# Side-chain swaps in a nanobody against a RES domain-containing protein

The target is a RES domain-containing protein from unclassified Methylophaga.

Target sequence: MKDWNILMIEYEHVMTEKFLGYSMNEQHYRLSSVIREYDRETNTGITESGSRYTFLTPPGKLHPRAQTMYENFCKVKEVSIKLKYEF

Starting nanobody, numbered sequentially along the chain: EVQLVESGGGLVQPGGSLRLSCVGSGRTISLYSMGWYRQAPGQEPEFLARISTKGRADYADSVKGRFTISRDLAKSTVYLQMDYLKPEDTAVYYCNAIDLRTLDEAWGQGTQVTVSS

Predicted complex (target, then binder):
């Protein structure tokens, strides 16, 4: 995954995090299931679905398609949504 | 999984009105934040309106006062009433649903609106 960030989500007092970025193998943006582990030393992550992610870049600015998805989620006023990392 | 089908697009004269419909199936639309977007050729998609799971509507400034989002939960349908249509409103109009618990997103296929004399 490249051009990615962590999406921080709060809904009804439940806090969760998800990977949002561009999958090189799928040639498409991807929103993961809930993050179980993120390891900055190995640039890897594991989600609740059991999927494993390898990050090609540091977290930061989203791919344009992933940015559009993020901006769409931000229009949902019932949910608090933020990107974890500045860029 | 919710499936969305838009209808009600067509050709209309400037100053006219259209009502777009978006029928949801597979799951009740009451669980979703529902929205309308449009895309003209060569442009980025534009947000128009969104209705919350509790029925509160929000609008883009570009359409406020001319467009109205509403829903009929018994019919599993979301509407976009478009009044005082202008040539600049010509686009493909898309319905969108977001599940607030999972952030699963669904889009319809789009319906063409053309405003021309």
């Amino acid at each position: 995954m490249k051009d990615w960030n962590i999406l921080m989500i709060e809904y009804e007092h439940v806090m969760t995090e998800k990977f949002l970025g561009y999958s090189m193998n799928e040639q498409h943006y991807r929103l993961s299931s809930v993050i179980r582990e993120y390891d900055r030393e190995t640039n890897t992550g594991i989600t609740e679905s059991g999927s494993r992610y390898t990050f090609l870049t540091p977290p930061g600015k989203l791919h344009p398609r992933a940015q559009t998805m993020y901006e769409n989620f931000c229009k949902v006023k019932e949910v608090s949504i933020k990107l974890k990392y500045e860029f | 999984e919710v499936q969305l089908v838009e209808s009600g697009g067509g050709l209309v004269q400037p100053g006219g009105s259209l009502r777009l419909s978006c029928v949801g199936s597979g799951r009740t639309i009451s669980l979703y934040s529902m929205g309308w977007y449009r895309q003209a050729p060569g442009q980025e998609p534009e947000f128009l309106a969104r209705i919350s799971t509790k029925g509160r509507a929000d609008y883009a400034d570009s359409v406020k006062g001319r467009f109205t989002i509403s829903r009929d939960l018994a019919k599993s349908t979301v509407y976009l009433q478009m009044d005082y249509l202008k040539p600049e409103d010509t686009a493909v109009y898309y319905c969108n649903a977001i599940d607030l618990r999972t952030l699963d997103e669904a889009w319809g296929q789009g319906t063409q609106v053309t405003v021309s004399s």

All structures and outcomes here are computed, and none has been measured in the laboratory.

## Design 1

What does R56Y, in the binder's CDR2, do to the starting design?

Prediction: The swap is predicted to be neutral. Arg56 only grazes target Lys77, and tyrosine finds no lasting partner. Binder Ser33, Arg50 and Thr53 each lose some packing, at no evident cost. The starting design remains the parent, the best so far.

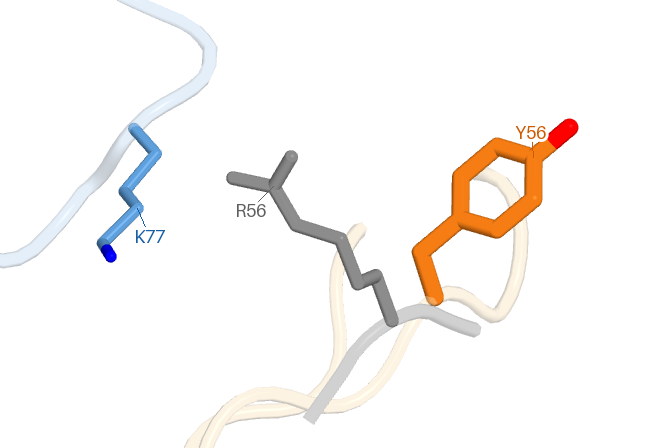
R56Y near target Lys77, with the old side chain gray, the new one orange and target residues blue. Here and below, any dashes link polar atoms that lie close in one sampled model; only those that persist from model to model count as bonds in the text.

## Design 2

How does L100F in CDR3 fare?

Prediction: Predicted affinity is lower, so Leu100 stays. The leucine packs against target Tyr11, Glu78 and Val79, whereas the phenylalanine design has no reliable pose. A rigid ring may fit this spot poorly.

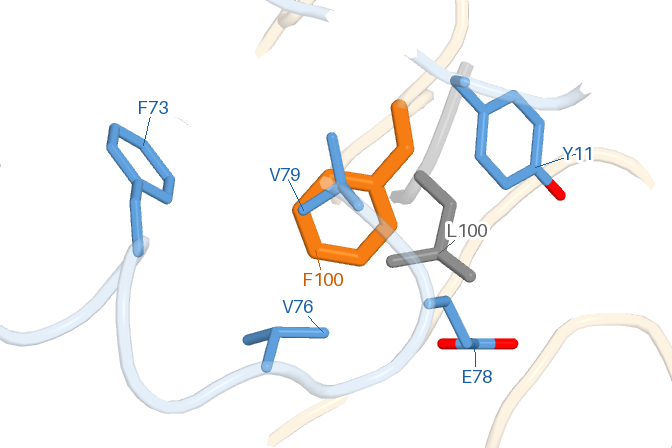
L100F with target Tyr11, Phe73, Val76, Glu78 and Val79.

## Design 3

What follows from removing a CDR3 charge with E105Q?

Prediction: Predicted affinity is about the same, and the parent stands. Glu105 brushes target Tyr29, Met69 and Asn72, while glutamine packs against target Phe73. Possibly offsetting this, binder Tyr37 loses its hydrogen bond to target Asn72, and binder Arg50 leaves target Lys75.

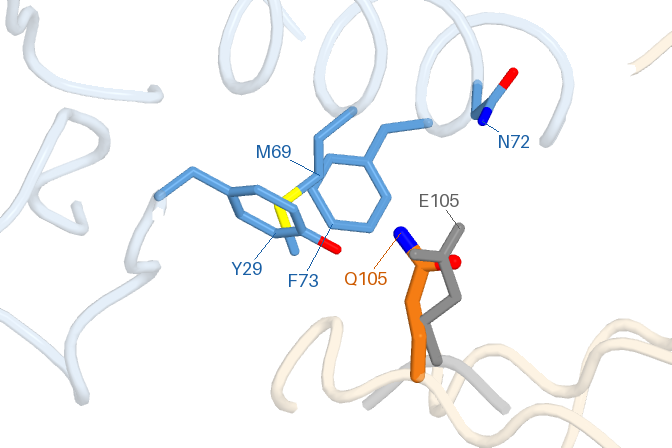
E105Q with target Tyr29, Met69, Asn72 and Phe73.

## Design 4

What happens with L31D/S33A/E105Q, spanning CDR1 and CDR3?

Prediction: The trio is predicted to be neutral and is not kept. Binder position 31 makes no lasting contact either way. Ala33 gives up serine's packing on target Val76 and just skims Glu78, while Gln105 again meets target Phe73. Binder Tyr37 and Phe47 lose target Asn72 and Lys75, respectively.

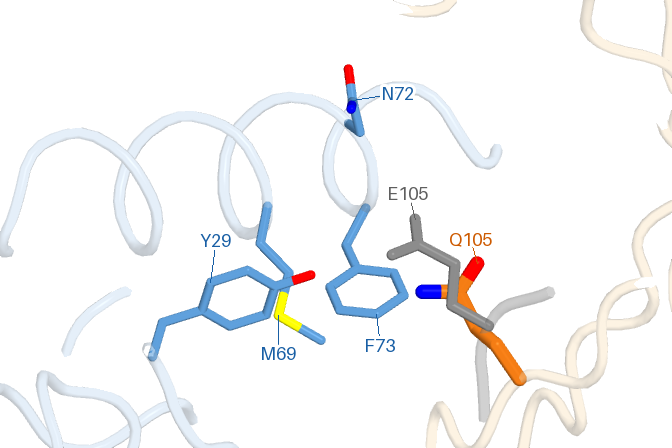
E105Q, one swap of the three, with target Tyr29, Met69, Asn72 and Phe73.

## Design 5

How does L100M compare with the parent?

Prediction: Predicted affinity hardly moves, and leucine stays. Flexible methionine keeps leucine's partners and adds target Val76 as the pose shifts. Binder Ser33 and Thr53 gain hydrogen bonds to target Glu78 and Tyr11, and binder Glu105 packs against target Phe73. However, Ser33 leaves Val76 and binder Tyr37 leaves target Asn72, so gains and losses may cancel.

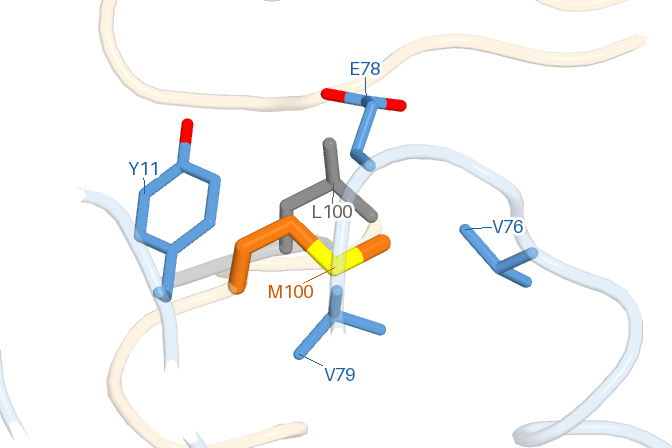
L100M with target Tyr11, Val76, Glu78 and Val79.

## Design 6

What is the effect of I98W in CDR3?

Prediction: It is predicted to be deleterious and is dropped. Ile98 lies against the hydrophobic target residues Phe73 and Val76. Tryptophan yields no dependable pose, perhaps because its indole needs more room.

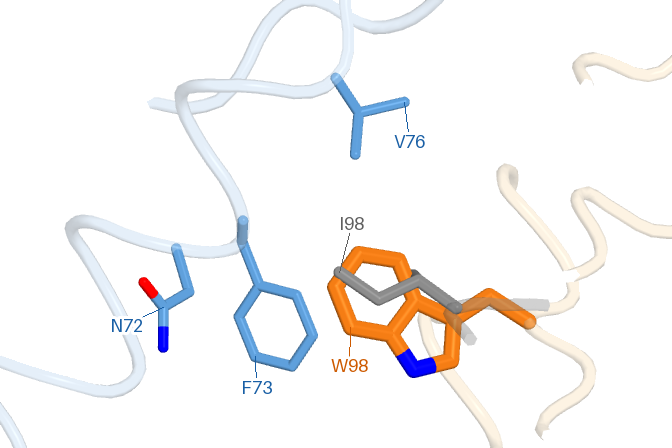
I98W with target Asn72, Phe73 and Val76.

## Design 7

How does S33N/D58S/L100D, with one swap in each CDR, perform?

Prediction: Predicted affinity falls, and the parent is unchanged. Binder Ser33 packs against target Val76, Asp58 against Lys77, and Leu100 against Tyr11, Glu78 and Val79. The new design's pose is uncertain. Placing a carboxylate beside Glu78 or removing one beside Lys77 could hurt, but the swaps cannot be judged separately.

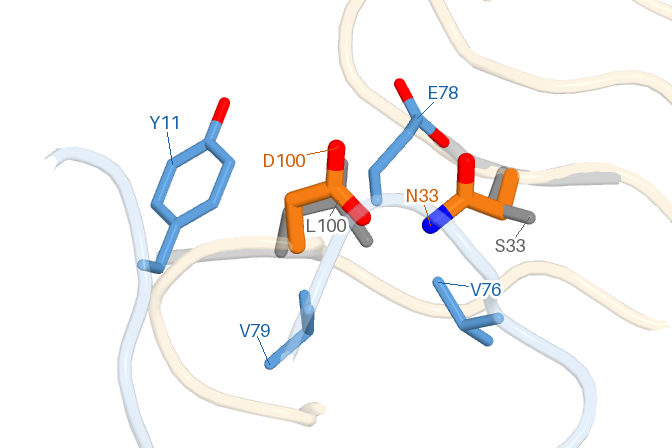
L100D and S33N laid onto the parent's pose, with target Tyr11, Val76, Glu78 and Val79.

## Design 8

What does R56T in CDR2 do?

Prediction: The swap is predicted to be beneficial, and this design becomes the parent. Threonine lacks even arginine's glancing contact with target Lys77, and binder Leu100 loses target Val79. The contacts do not explain the gain. Relief of charge repulsion seems insufficient, since tyrosine also removes the charge.

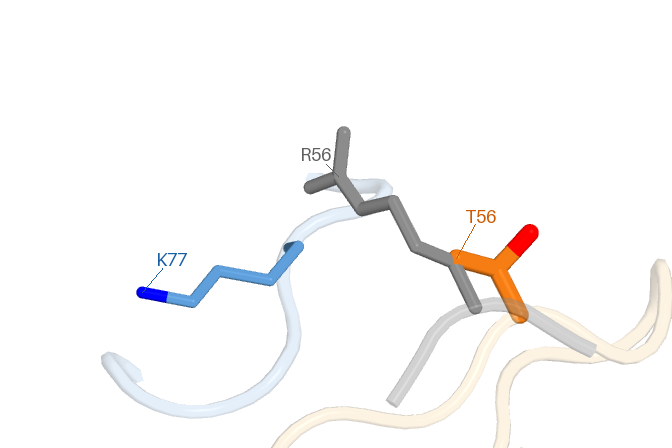
R56T near target Lys77.

## Design 9

What comes of R50G/S52Y/L103Y, in CDR2 and CDR3?

Prediction: Predicted affinity is much lower, and the set is discarded. In the parent, binder Arg50 rests on target Lys75 and Val76, Ser52 on Glu78, and Leu103 on Ile9 and Phe73. No trustworthy pose emerges once they are swapped. Lost arginine packing or crowding by either tyrosine could be responsible.

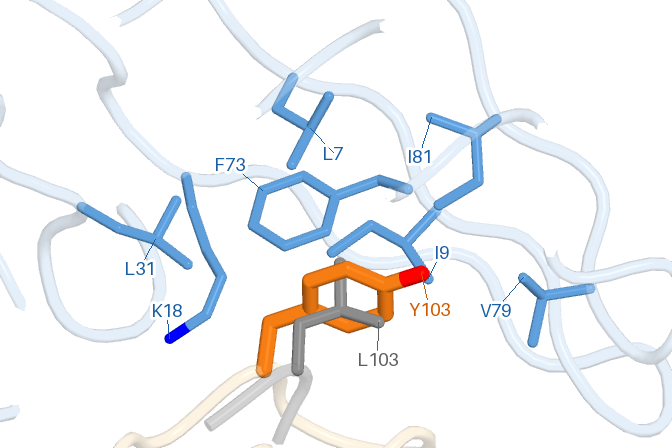
L103Y, one swap of the three, with target Leu7, Ile9, Lys18, Leu31, Phe73, Val79 and Ile81.

## Design 10

How does the CDR3 swap L103I fare?

Prediction: It is predicted to be deleterious, so Leu103 remains. Leucine packs against target Ile9 and Phe73, but its isomer gives no reliable pose. Isoleucine branches closer to the backbone, suggesting that shape matters here as well as hydrophobicity.

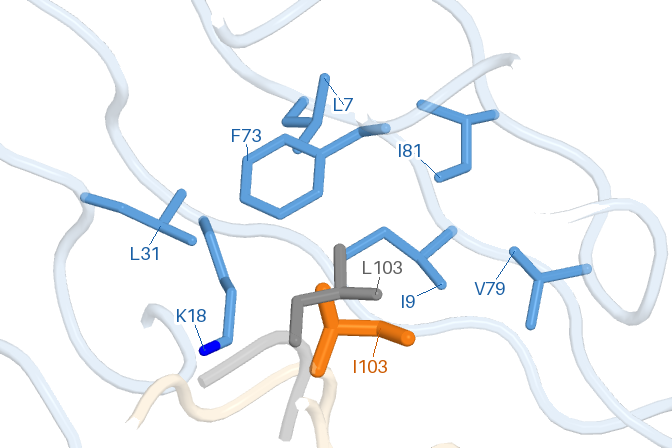
L103I with target Leu7, Ile9, Lys18, Leu31, Phe73, Val79 and Ile81.

## Design 11

What happens when L100V shortens this CDR3 side chain?

Prediction: Predicted affinity is much higher, making this the new parent. Valine packs against target Tyr11 and Glu78 just as leucine does, while binder Ser52 loses Glu78. No added contact accounts for the gain, though a compact side chain may sit here with less strain.

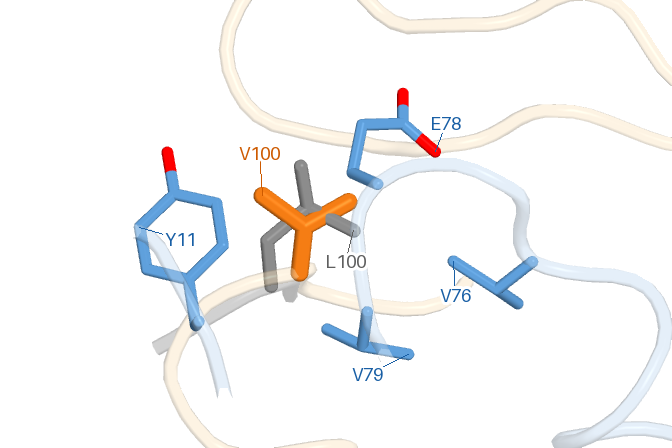
L100V with target Tyr11, Val76, Glu78 and Val79.

## Design 12

How does L31G/D99H/D104G, in CDR1 and CDR3, compare?

Prediction: The combination is predicted to be beneficial, and all three swaps enter the parent. None of these positions holds a lasting target contact before or after. Altered loop flexibility or the loss of two negative charges might help indirectly, but no single swap can take the credit.

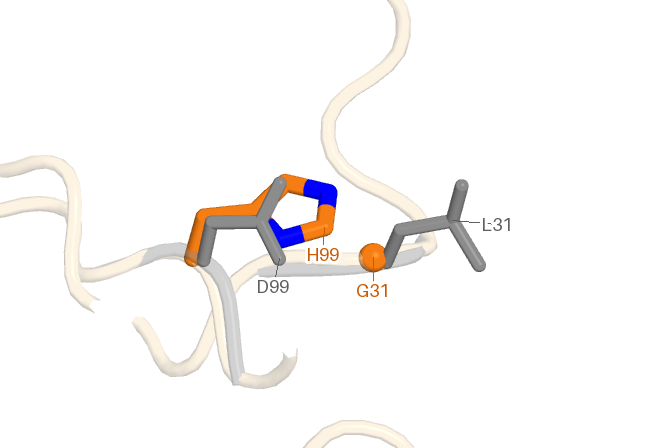
L31G and D99H, with no target residue close enough to be drawn.

## Design 13

What does V100W in CDR3 do?

Prediction: Predicted affinity drops sharply, and valine stays. Tryptophan still packs against target Tyr11 and Glu78. Binder Glu105 gains a hydrogen bond to target Tyr29 and packing on Met69, while binder Arg50 loses target Val76. The contacts alone do not explain the drop but, as with phenylalanine, a bulky ring seems ill suited.

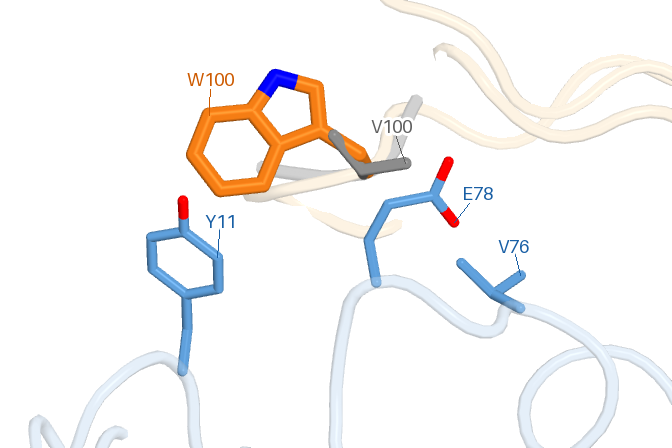
V100W with target Tyr11, Val76 and Glu78.

## Design 14

What follows from S33R/R101Y/E105S, in CDR1 and CDR3?

Prediction: The set is predicted to be strongly deleterious and is dropped. Binder Ser33 packs against target Val76, whereas Arg101 only skims Tyr11, and Glu105 skims Met69 and Asn72. The new pose is uncertain. Arginine may crowd position 33, though this design cannot isolate that.

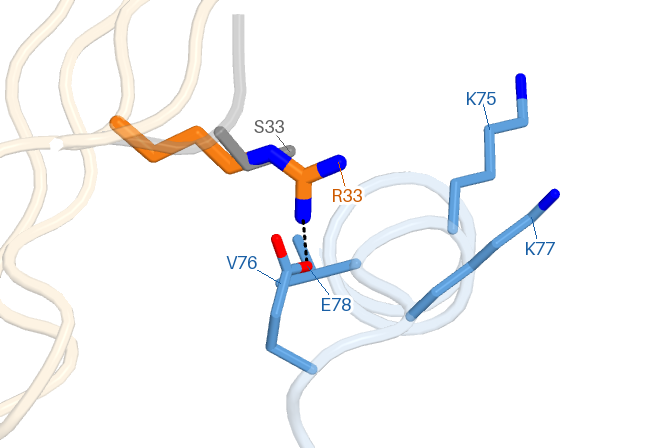
S33R, one swap of the three, with target Lys75, Val76, Lys77 and Glu78.

## Design 15

How does S33K in CDR1 fare by itself?

Prediction: Predicted affinity is far lower, so serine stays. Its packing against target Val76 gives way to a design with no dependable pose. Although target Glu78 is nearby, a long, charged side chain probably fits badly beside Val76.

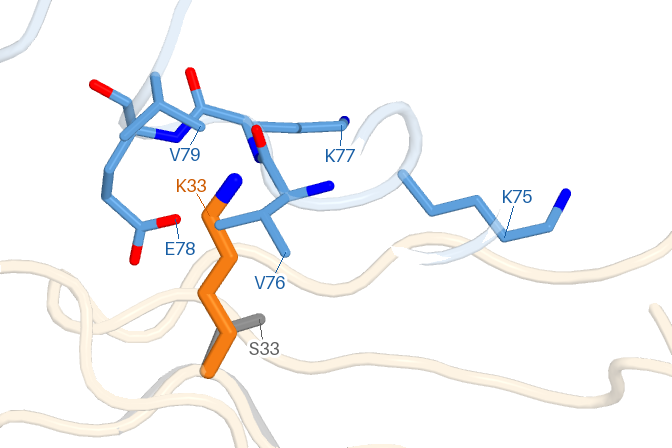
S33K laid onto the parent's pose, with target Lys75, Val76, Lys77, Glu78 and Val79.

## Design 16

What is the effect of S33A alone?

Prediction: The swap is predicted to be deleterious and is not kept. Alanine packs against target Val76 just as serine does, so the contacts offer no explanation. The hydroxyl may help in this parent, although S33A was part of a neutral combination in design 4.

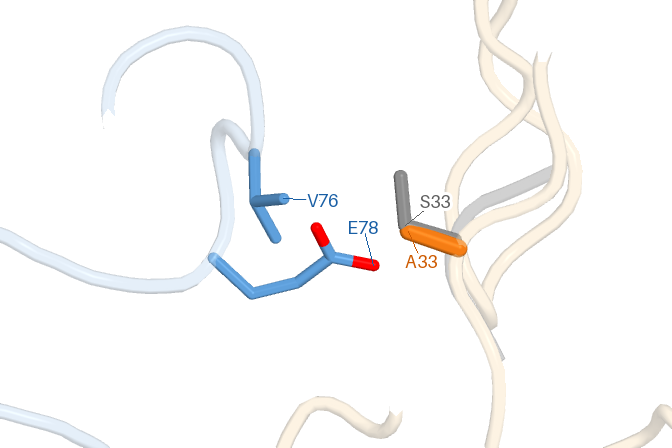
S33A with target Val76 and Glu78.

## Design 17

What does R101K in CDR3 do?

Prediction: It is predicted to be neutral, and the parent stands. Lysine keeps the positive charge and turns arginine's light touch on target Tyr11 into packing, with no evident benefit.

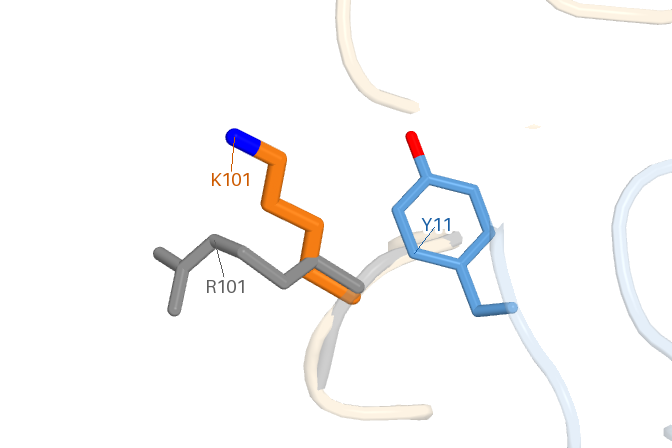
R101K with target Tyr11.

## What this target wants

Design 12 is the best overall. It carries L31G/R56T/D99H/L100V/D104G, and its predicted affinity is much higher than the starting design's.

Final sequence: EVQLVESGGGLVQPGGSLRLSCVGSGRTISGYSMGWYRQAPGQEPEFLARISTKGTADYADSVKGRFTISRDLAKSTVYLQMDYLKPEDTAVYYCNAIHVRTLGEAWGQGTQVTVSS

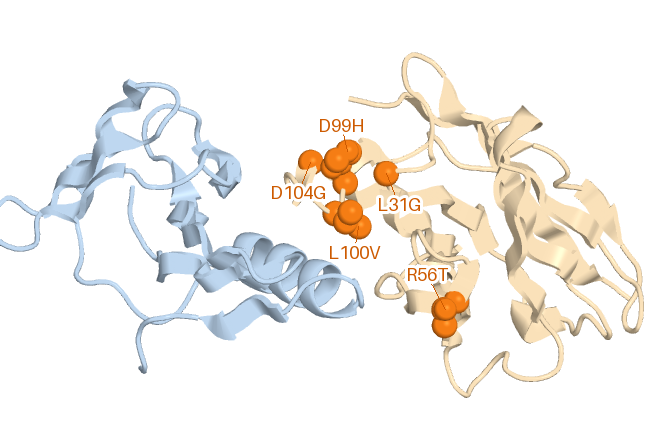
The final complex, with the target pale blue, the binder pale orange and side chains that differ from the start as orange spheres.

The predictions favor well-fitted aliphatic side chains in the binder's CDR3: Ile98 against target Phe73 and Val76, Val100 against Tyr11 and Glu78, and Leu103 against Ile9, Phe73 and Ile81. They also favor a small serine at binder position 33, against target Val76.

The confidently modelled interface also includes hydrogen bonds from binder Tyr37 to target Asn72, Thr53 to Glu78, and Thr102 to Lys18, the last involving backbone. Binder Phe47 packs against target Lys75, Arg50 against Lys75 and Val76, and Asp58 against Lys77. None of these binder residues was swapped alone, so their individual worth is unknown.

Outside the main contacts, the predictions favor Thr56 and the combination Gly31, His99 and Gly104. They argue against tryptophan at 98, aromatic rings at 100, isoleucine at 103, and lysine or alanine at 33. Fit appears to matter more than added contacts.